# Interface edits to a minibinder against Dechloromonas bacteriohemerythrin

Target, bacteriohemerythrin from Dechloromonas: MTEQVVVPLTGIEEIDQQHTQLVKCLDDLQDYIGSSYGFAAGFTALNTLMDYTRFHFAFEEQLLGQWNYPHLDNHIAEHKAIADDVAALWDGIEAGQEIDEKMVQTIRGWILDHIKAEDLQYANFLADSALP

Starting binder, 65 residues: QLSEKKRKQIVELLENVRFFEALFFNGESSKFPFPAARFSGISEEQFRRFMRLALKKFIRILESQ

Co-folded model of the target and the binder:
């Protein structure tokens, strides 16, 4: 039985759109690595995913700073931890590790776990702040 | 003489290099099964990195005899 991973909605339109795009980038990467073009397409899709992730993290940090989110420093630290994990992953690729399904599932876990654990936390804070 | 497995690996690698060069020089991915819109612009740095990785992969295929 196949389970669908659901990305929960924060209720913040720009964030939810960016989360949808992140999932699309992950799905594209997964689709491409299984083909005879998996080396080139996977390399390109991985770079696209990482560029978009950096954009998304910067957007979140700016937004949370504007709202005086009390756990902003922790959120930035989680973003840095993912960035460090990605840097180590690139070191492995440079040493000959394939961009394969196992690698994509690892990256997917990092990003989706972050969204589920950390982004819903700030979404709840922002919702409470927006209500009288 | 290269084994059939290594020949297939080298042919596949060369096809990947052609695909990546098409993305870099022409923005053309419509010849391949993946939409061009998913591979917007390849930077010169990304091109150099890809080509370095391709060379390393080629050498590893040859050395695995």
């Amino acid at each position: 039985m196949t389970e669908q991973v659901v990305v929960p909605l924060t209720g913040i339109e720009e964030i939810d759109q960016q989360h949808t795009q992140l999932v699309k980038c992950l799905d594209d990467l997964q689709d491409y690595i299984g083909s005879s073009y998996g080396f080139a397409a996977g390399f390109t899709a991985l770079n696209t995913l990482m560029d978009y992730t950096r954009f998304h993290f910067a957007f979140e940090e700016q937004l949370l700073g504007q709202w005086n989110y009390p756990h902003l420093d922790n959120h930035i630290a989680e973003h840095k931890a993912i960035a460090d994990d990605v840097a180590a992953l690139w070191d492995g690729i440079e040493a000959g590790q394939e961009i394969d399904e196992k690698m994509v599932q690892t990256i997917r876990g990092w990003i989706l776990d972050h969204i589920k654990a950390e982004d819903l936390q700030y979404a709840n804070f922002l919702a409470d702040s927006a209500l009288p | 003489q290269l084994s059939e497995k290594k020949r297939k690996q080298i042919v596949e690698l060369l096809e990947n290099v052609r695909f990546f060069e098409a993305l870099f020089f022409n923005g053309e991915s419509s010849k391949f099964p993946f939409p061009a819109a998913r591979f917007s612009g390849i930077s010169e740095e990304q091109f150099r990195r890809f080509m370095r990785l391709a060379l390393k992969k080629f050498i590893r295929i040859l050395e695995s005899q």

The site is a largely helical surface running from target Y32 to T48, including a loop at S35 to Y37, together with target W90, I93, E94 and E98. The binder meets it with two helices and the loop between them. All structures and effects on binding described here are computed, not measured. Each candidate is made from and compared with the template, the best design so far.

## N16P, F20Y, I42V and R60E

In helix 1, binder N16 hydrogen-bonds to the backbone of target S36, F39 and A40, and binder F20 rests on target A40 and F43. Binder I42 and R60 only graze the surface.

The candidate ranks far worse, and no reliable binding mode emerges. Proline lacks the side-chain amide and disrupts helices, making N16P a plausible cause, although it is not tested alone.

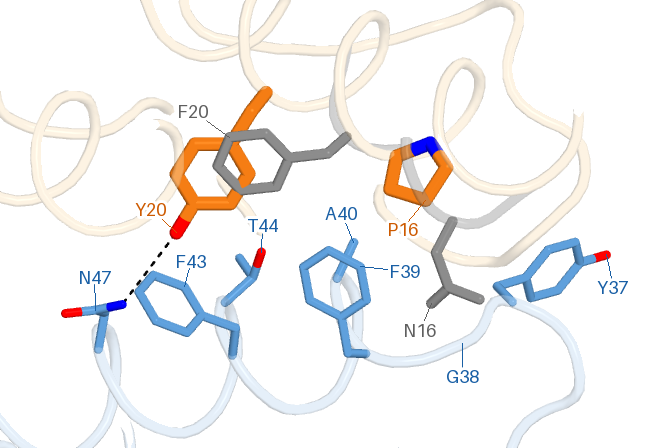
N16P and F20Y near target F39, A40 and F43, with old side chains gray, new ones orange and target residues blue. Each close-up shows one of several predicted models, with close polar atoms joined by dashes; the discussion ignores those that don't recur across predictions.

## E12D, L23H, R38Q and R52Q

Binder E12 touches target S36, and binder L23 brushes target T44. Binder R38 and R52 form salt bridges with target D28 and E94, respectively.

Binding is predicted to be weaker. None of the new residues keeps a stable contact, and binder N16 loses its hydrogen bond to target S36. The cost may be spread over these losses.

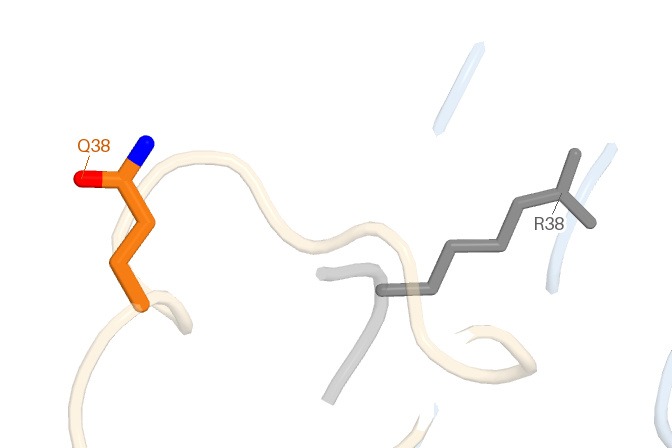
R38Q, with the old binder overlaid on the new pose and no target residue close enough to draw.

## F19I, F39M, R49I and F50A

Binder F19 touches target Y37, and binder F39 lies against target Y32, T44 and A45. In helix 2, binder R49 contacts target F43, W90 and E94, while binder F50 covers target F39, A40 and F43.

This set underperforms badly in silico. Binder I19 adds target A40, but binder M39 keeps only target T44, binder I49 loses target W90, and binder A50 reaches only target F43. Removing so much aromatic surface probably leaves the hydrophobic patch poorly covered.

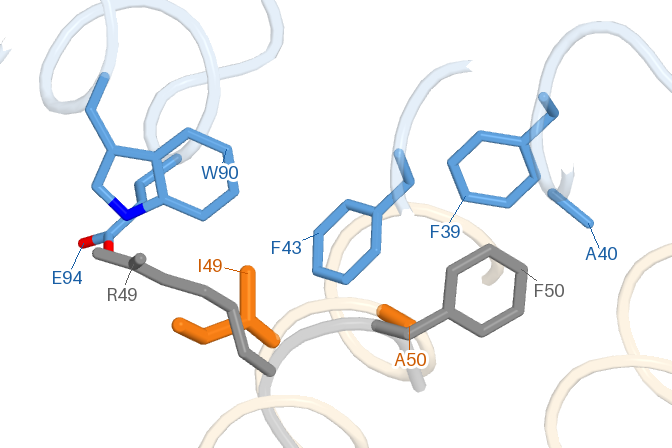
R49I and F50A beside target F39, A40, F43, W90 and E94.

## R38L and R49L

In the binder loop, R38 pairs with target D28 but sits close to the like charge of target K24. Binder R49 lies across target F43 and W90 and pairs with target E94.

The candidate ranks better and becomes the template. Binder L38 touches target Q21 and Y52, and binder L49 stays against target F43, W90 and E94. New hydrogen bonds join the binder P33 backbone to target Y32 and binder Q46 to target N47, while the salt bridges to target D28 and E94 disappear. Relief of charge repulsion or a better match to the aromatic surface may explain the gain, but neither edit is isolated.

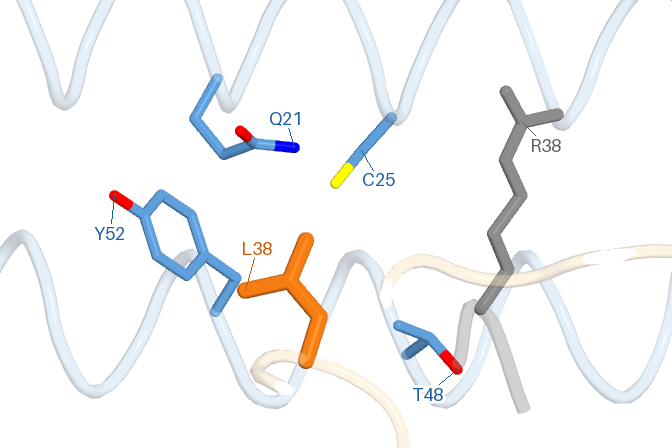
R38L near target Q21, C25, T48 and Y52, with the old binder overlaid on the new pose.

## E15Y, L23Q, Q46H and F50V

Binder E15 skims target Y37, binder L23 now rests on target T44, and binder Q46 hydrogen-bonds to target N47. Binder F50 covers target F39, A40 and F43.

Predicted binding is much weaker, and the binder cannot be placed with confidence. Valine may be too short to replace the ring at position 50, though the other edits could contribute.

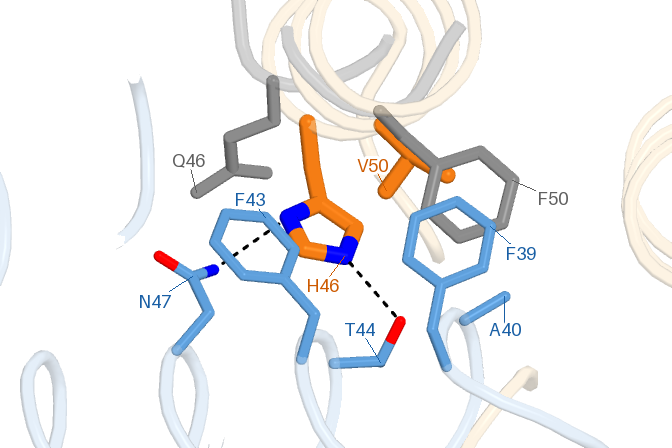
F50V and Q46H near target F39, A40, F43 and N47.

## E12G, L23P, A54N and K57Q

Binder E12 and L23 contact target S36 and T44, respectively. Binder A54 and K57 both touch target F39, and the lysine also pairs with target E98.

The result ranks far below the template and has no dependable pose. Glycine and proline may destabilize helix 1, while the other edits put a polar group beside target F39 and remove a charge partner.

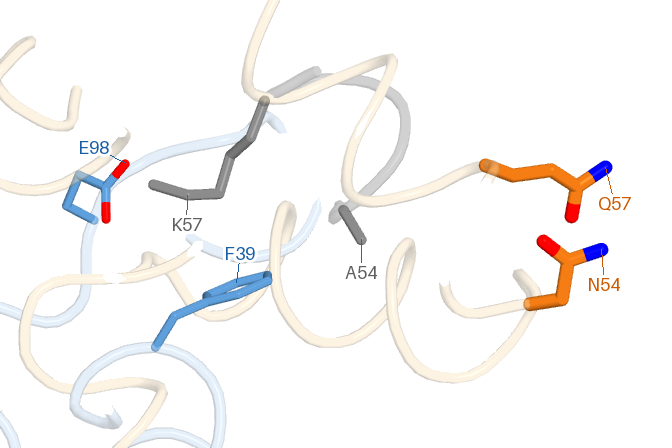
K57Q and A54N near target F39 and E98, with the candidate overlaid on the template's pose.

## N16D, A22D, F32Y and F34L

Binder N16 bonds to the backbone of target S36, F39 and A40, whereas binder A22 has no lasting contact. Binder F32 and F34 both lie against target Y32 and T44, also reaching target A41 and A45, respectively.

In silico, the candidate underperforms by a wide margin. Of the backbone bonds, binder D16 retains only that to target F39. Binder L34 keeps only target Y32, binder Y32 trades target T44 for Y37, and binder D22 stays free. Aspartate cannot donate hydrogen bonds as asparagine does, which, with the smaller side chain at 34, probably weakens the fit.

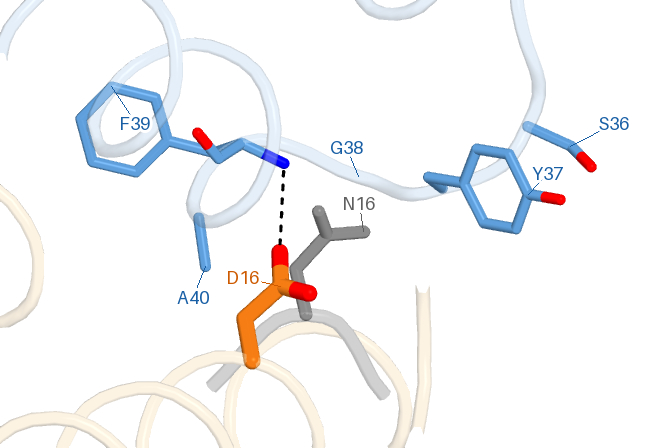
N16D beside target S36 through A40.

## L13I, F32Y, I42V and L49R

Binder L13 touches target F39, binder F32 meets target Y32, A41 and T44, and binder I42 grazes target T44. Binder L49 lies on target F43, W90 and E94.

This combination ranks worse. Binder R49 regains its salt bridge to target E94, but binder I13 and V42 make no stable contact, and binder Y32 moves to target Y37. Helix 1 also loses contacts with target S36 and T44, a loosening that may outweigh the restored charge pair.

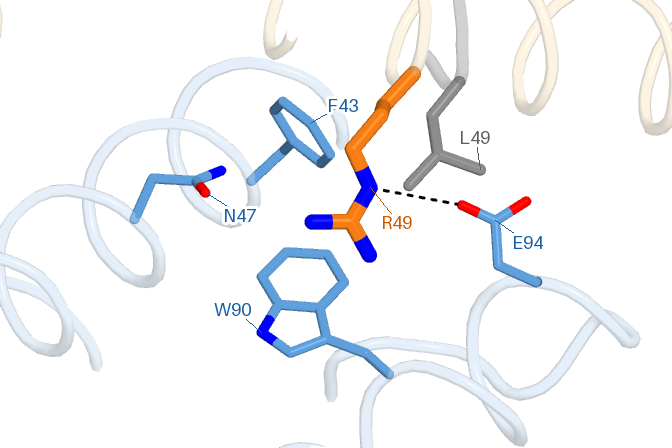
L49R among target F43, N47, W90 and E94.

## F20M, A22D, F32Y and Q46K

Binder F20 sits on target A40 and F43, and binder A22 has no regular partner. Binder F32 touches target Y32, A41 and T44, while binder Q46 hydrogen-bonds to target N47.

The candidate is predicted to bind more tightly, and all four edits enter the template. Binder K46 lies against target F43 and W90, binder M20 keeps target A40, binder Y32 meets target Y37, and binder D22 remains free. Binder I42 gains target N47, and binder R52 again pairs with target E94. Lysine's long chain and positive charge suit aromatic rings and may help, but the credit cannot be assigned to one edit.

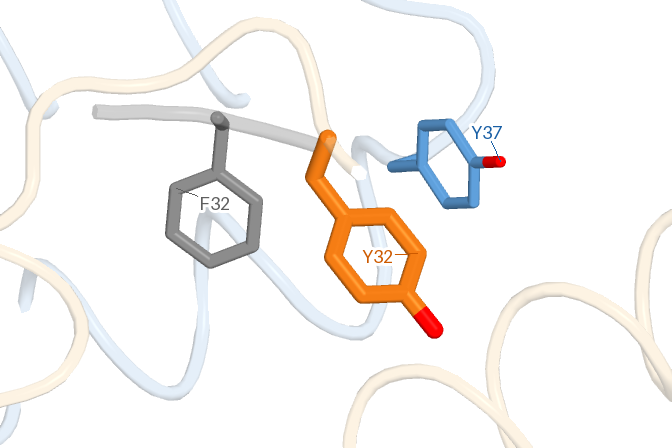
F32Y beside target Y37, with the old binder overlaid on the new pose.

## P33I, L38I, F50L and K57Y

Binder P33 touches target Y37, and binder L38 now sits against target Y32, T44 and A45. Binder F50 and K57 both contact target F39, with the lysine also bridging to target E98.

The design ranks far worse and yields no trustworthy pose. Plausible causes include a more flexible loop, the missing ring at 50 and the missing charge at 57.

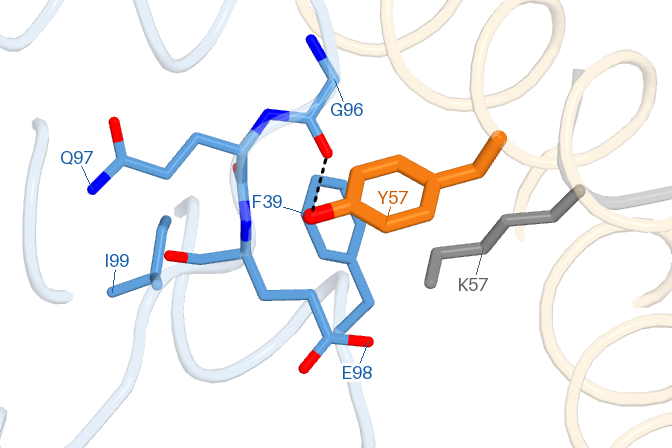
K57Y near target F39 and G96 through I99.

## L23Q, L38M, K46F and A54V

Binder L23 and L38 share target T44, with the latter also on target Y32 and A45. Binder K46 lies on target F43 and W90, and binder A54 on target F39.

Much weaker binding is predicted. Binder Q23 disengages, binder M38 loses target T44, and binder V54 only brushes target F39. Binder F46 contacts target F43, T44 and N47 but not W90. Several small packing losses may add up.

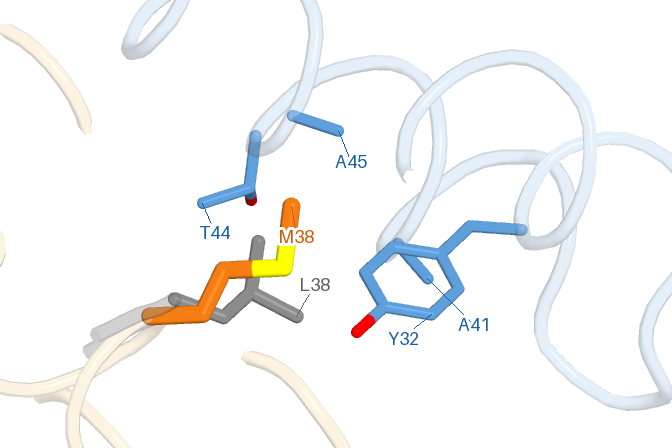
L38M beside target Y32, A41, T44 and A45.

## Y32F, L38W, K46S and F50W

In the loop, binder Y32 touches target Y37, and binder L38 meets target Y32, T44 and A45. Binder K46 and F50 share target F43, with the lysine extending to target W90.

The candidate underperforms the template in silico. Binder F32 loses contact, binder W38 moves to target C25 and T48, and binder S46 hydrogen-bonds to target N47. Binder W50 keeps the old contacts and adds a bond to the target F39 backbone, so the cost may lie in the rearranged loop or the shorter residue at 46.

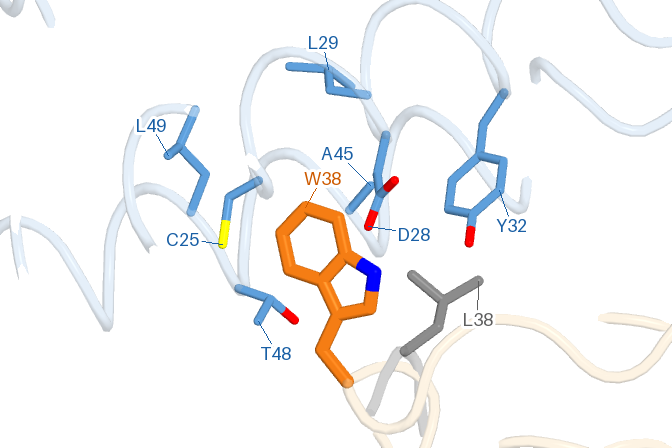
L38W near target C25, Y32, A45 and T48.

## L13Y, L23A, L38M and F50E

Binder L13 rests on target F39, binder L23 and L38 adjoin target T44, and binder F50 spans target F39, A40 and F43.

These edits rank far worse, leaving the binding mode unresolved. Burying a glutamate against nonpolar side chains is likely costly, though its effect cannot be separated from the rest.

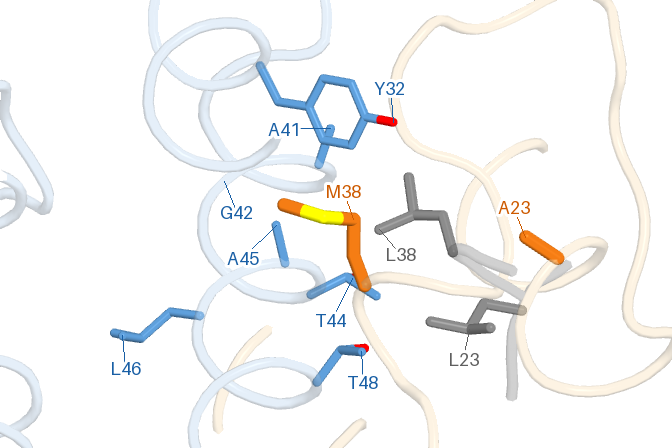
L38M and L23A near target Y32, T44 and A45, with the candidate overlaid on the template's pose.

## K46N and F50V

Binder K46 contacts target F43 and W90. One helical turn along, binder F50 contacts target F39, A40 and F43.

The pair is predicted to bind much more weakly. Binder N46 hydrogen-bonds to target T44 and N47, while binder V50 reaches only target A40. Both, along with binder L49, lose target F43, suggesting that the added polar bonds cannot make up for uncovering this ring.

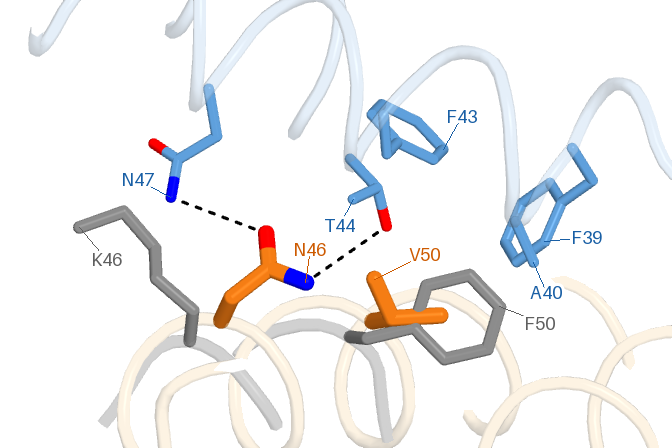
K46N and F50V near target A40, F43, T44 and N47, with the old binder overlaid on the new pose.

## E15S, N16K, M20A and Y32R

Binder Y32 lies against target Y37, which binder E15 only skims. Binder N16 bonds to the target backbone at S36, F39 and A40, and binder M20 touches target A40.

The candidate ranks far worse. Its pose shifts, and binder S15, K16 and A20 hold no stable contacts, although binder R32 stays on target Y37. Lysine probably cannot reproduce the short amide's bonding geometry, leaving helix 1 poorly anchored.

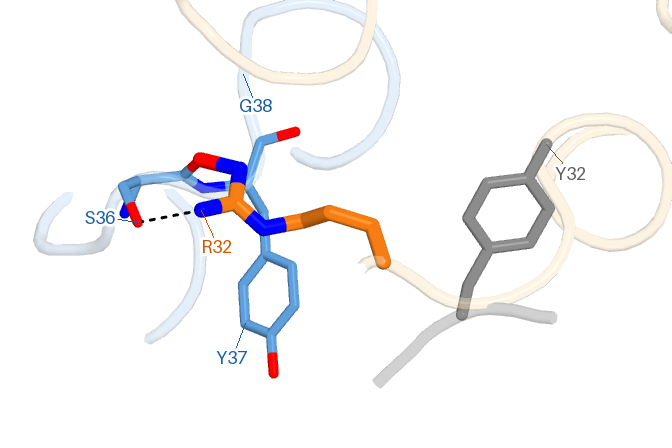
Y32R beside target S36, Y37 and G38.

## F19W and A54M

Binder F19 fits against target Y37, A40 and A41, and binder A54 against target F39.

Predicted binding weakens. Binder W19 touches target A40 and T44, and binder M54 keeps target F39. Binder L13 and N16, however, no longer nestle against target F39, so the larger side chains may displace their neighbors.

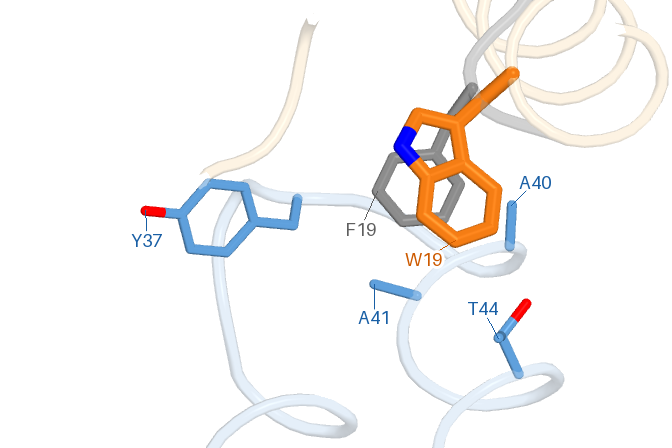
F19W near target Y37, A40, A41 and T44.

## F19Y and L53F

Binder F19 contacts target Y37, A40 and A41, while binder L53 sits among target F39, F43, I93 and E94.

This candidate underperforms in silico. Binder Y19 loses target A41, binder F53 exchanges target F39 for W90, and binder K46 leaves target F43 and W90 for N47. The new ring at 53 may compete with the lysine for that surface.

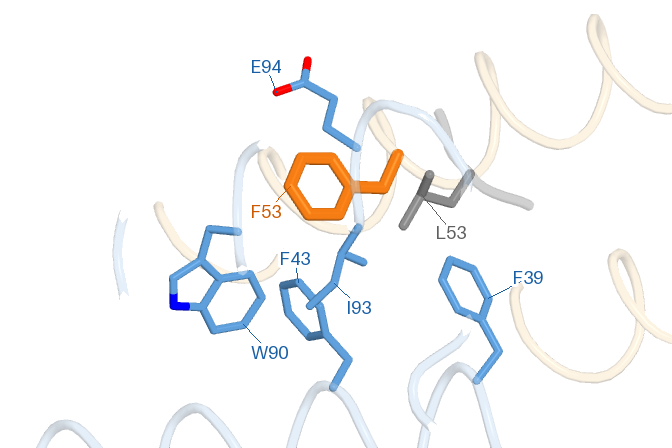
L53F among target F39, F43, W90, I93 and E94.

## The resulting design

The best design carries R38L and R49L together with F20M, A22D, F32Y and Q46K. It ranks better than the start, and its interface is predicted with confidence.

Final binder: QLSEKKRKQIVELLENVRFMEDLFFNGESSKYPFPAALFSGISEEKFRLFMRLALKKFIRILESQ

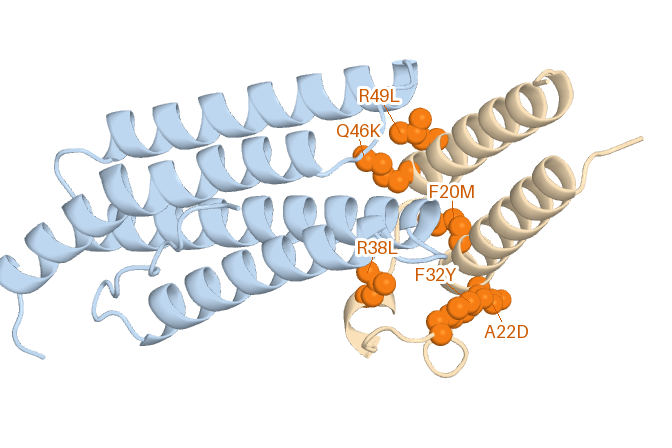
The final complex, with the target pale blue, the binder pale orange and side chains that differ from the start as orange spheres.

## What the target wants from a binder

The predictions favor close nonpolar coverage of target F39, A40, F43 and W90. Binder F50 and L53 supply its center, with binder L13 and a small A54 beside target F39, and binder K46 and L49 across target F43 and W90. They also favor asparagine at binder position 16 to bond with the target backbone, phenylalanine at 19 and 34 near target Y37 and A41, and leucine at 23 and 38 against target T44. At the rim, binder R52 and K57 pair with target E94 and E98, although a design can lose salt bridges and still rank better.

The predictions disfavor small, aliphatic or charged replacements for binder F50, proline or charge at 16, polar residues at 23, and extra bulk at 19, 53 or 54. Because every candidate combines edits, these preferences are inferences, best supported where the pattern recurs, as at binder positions 16 and 50.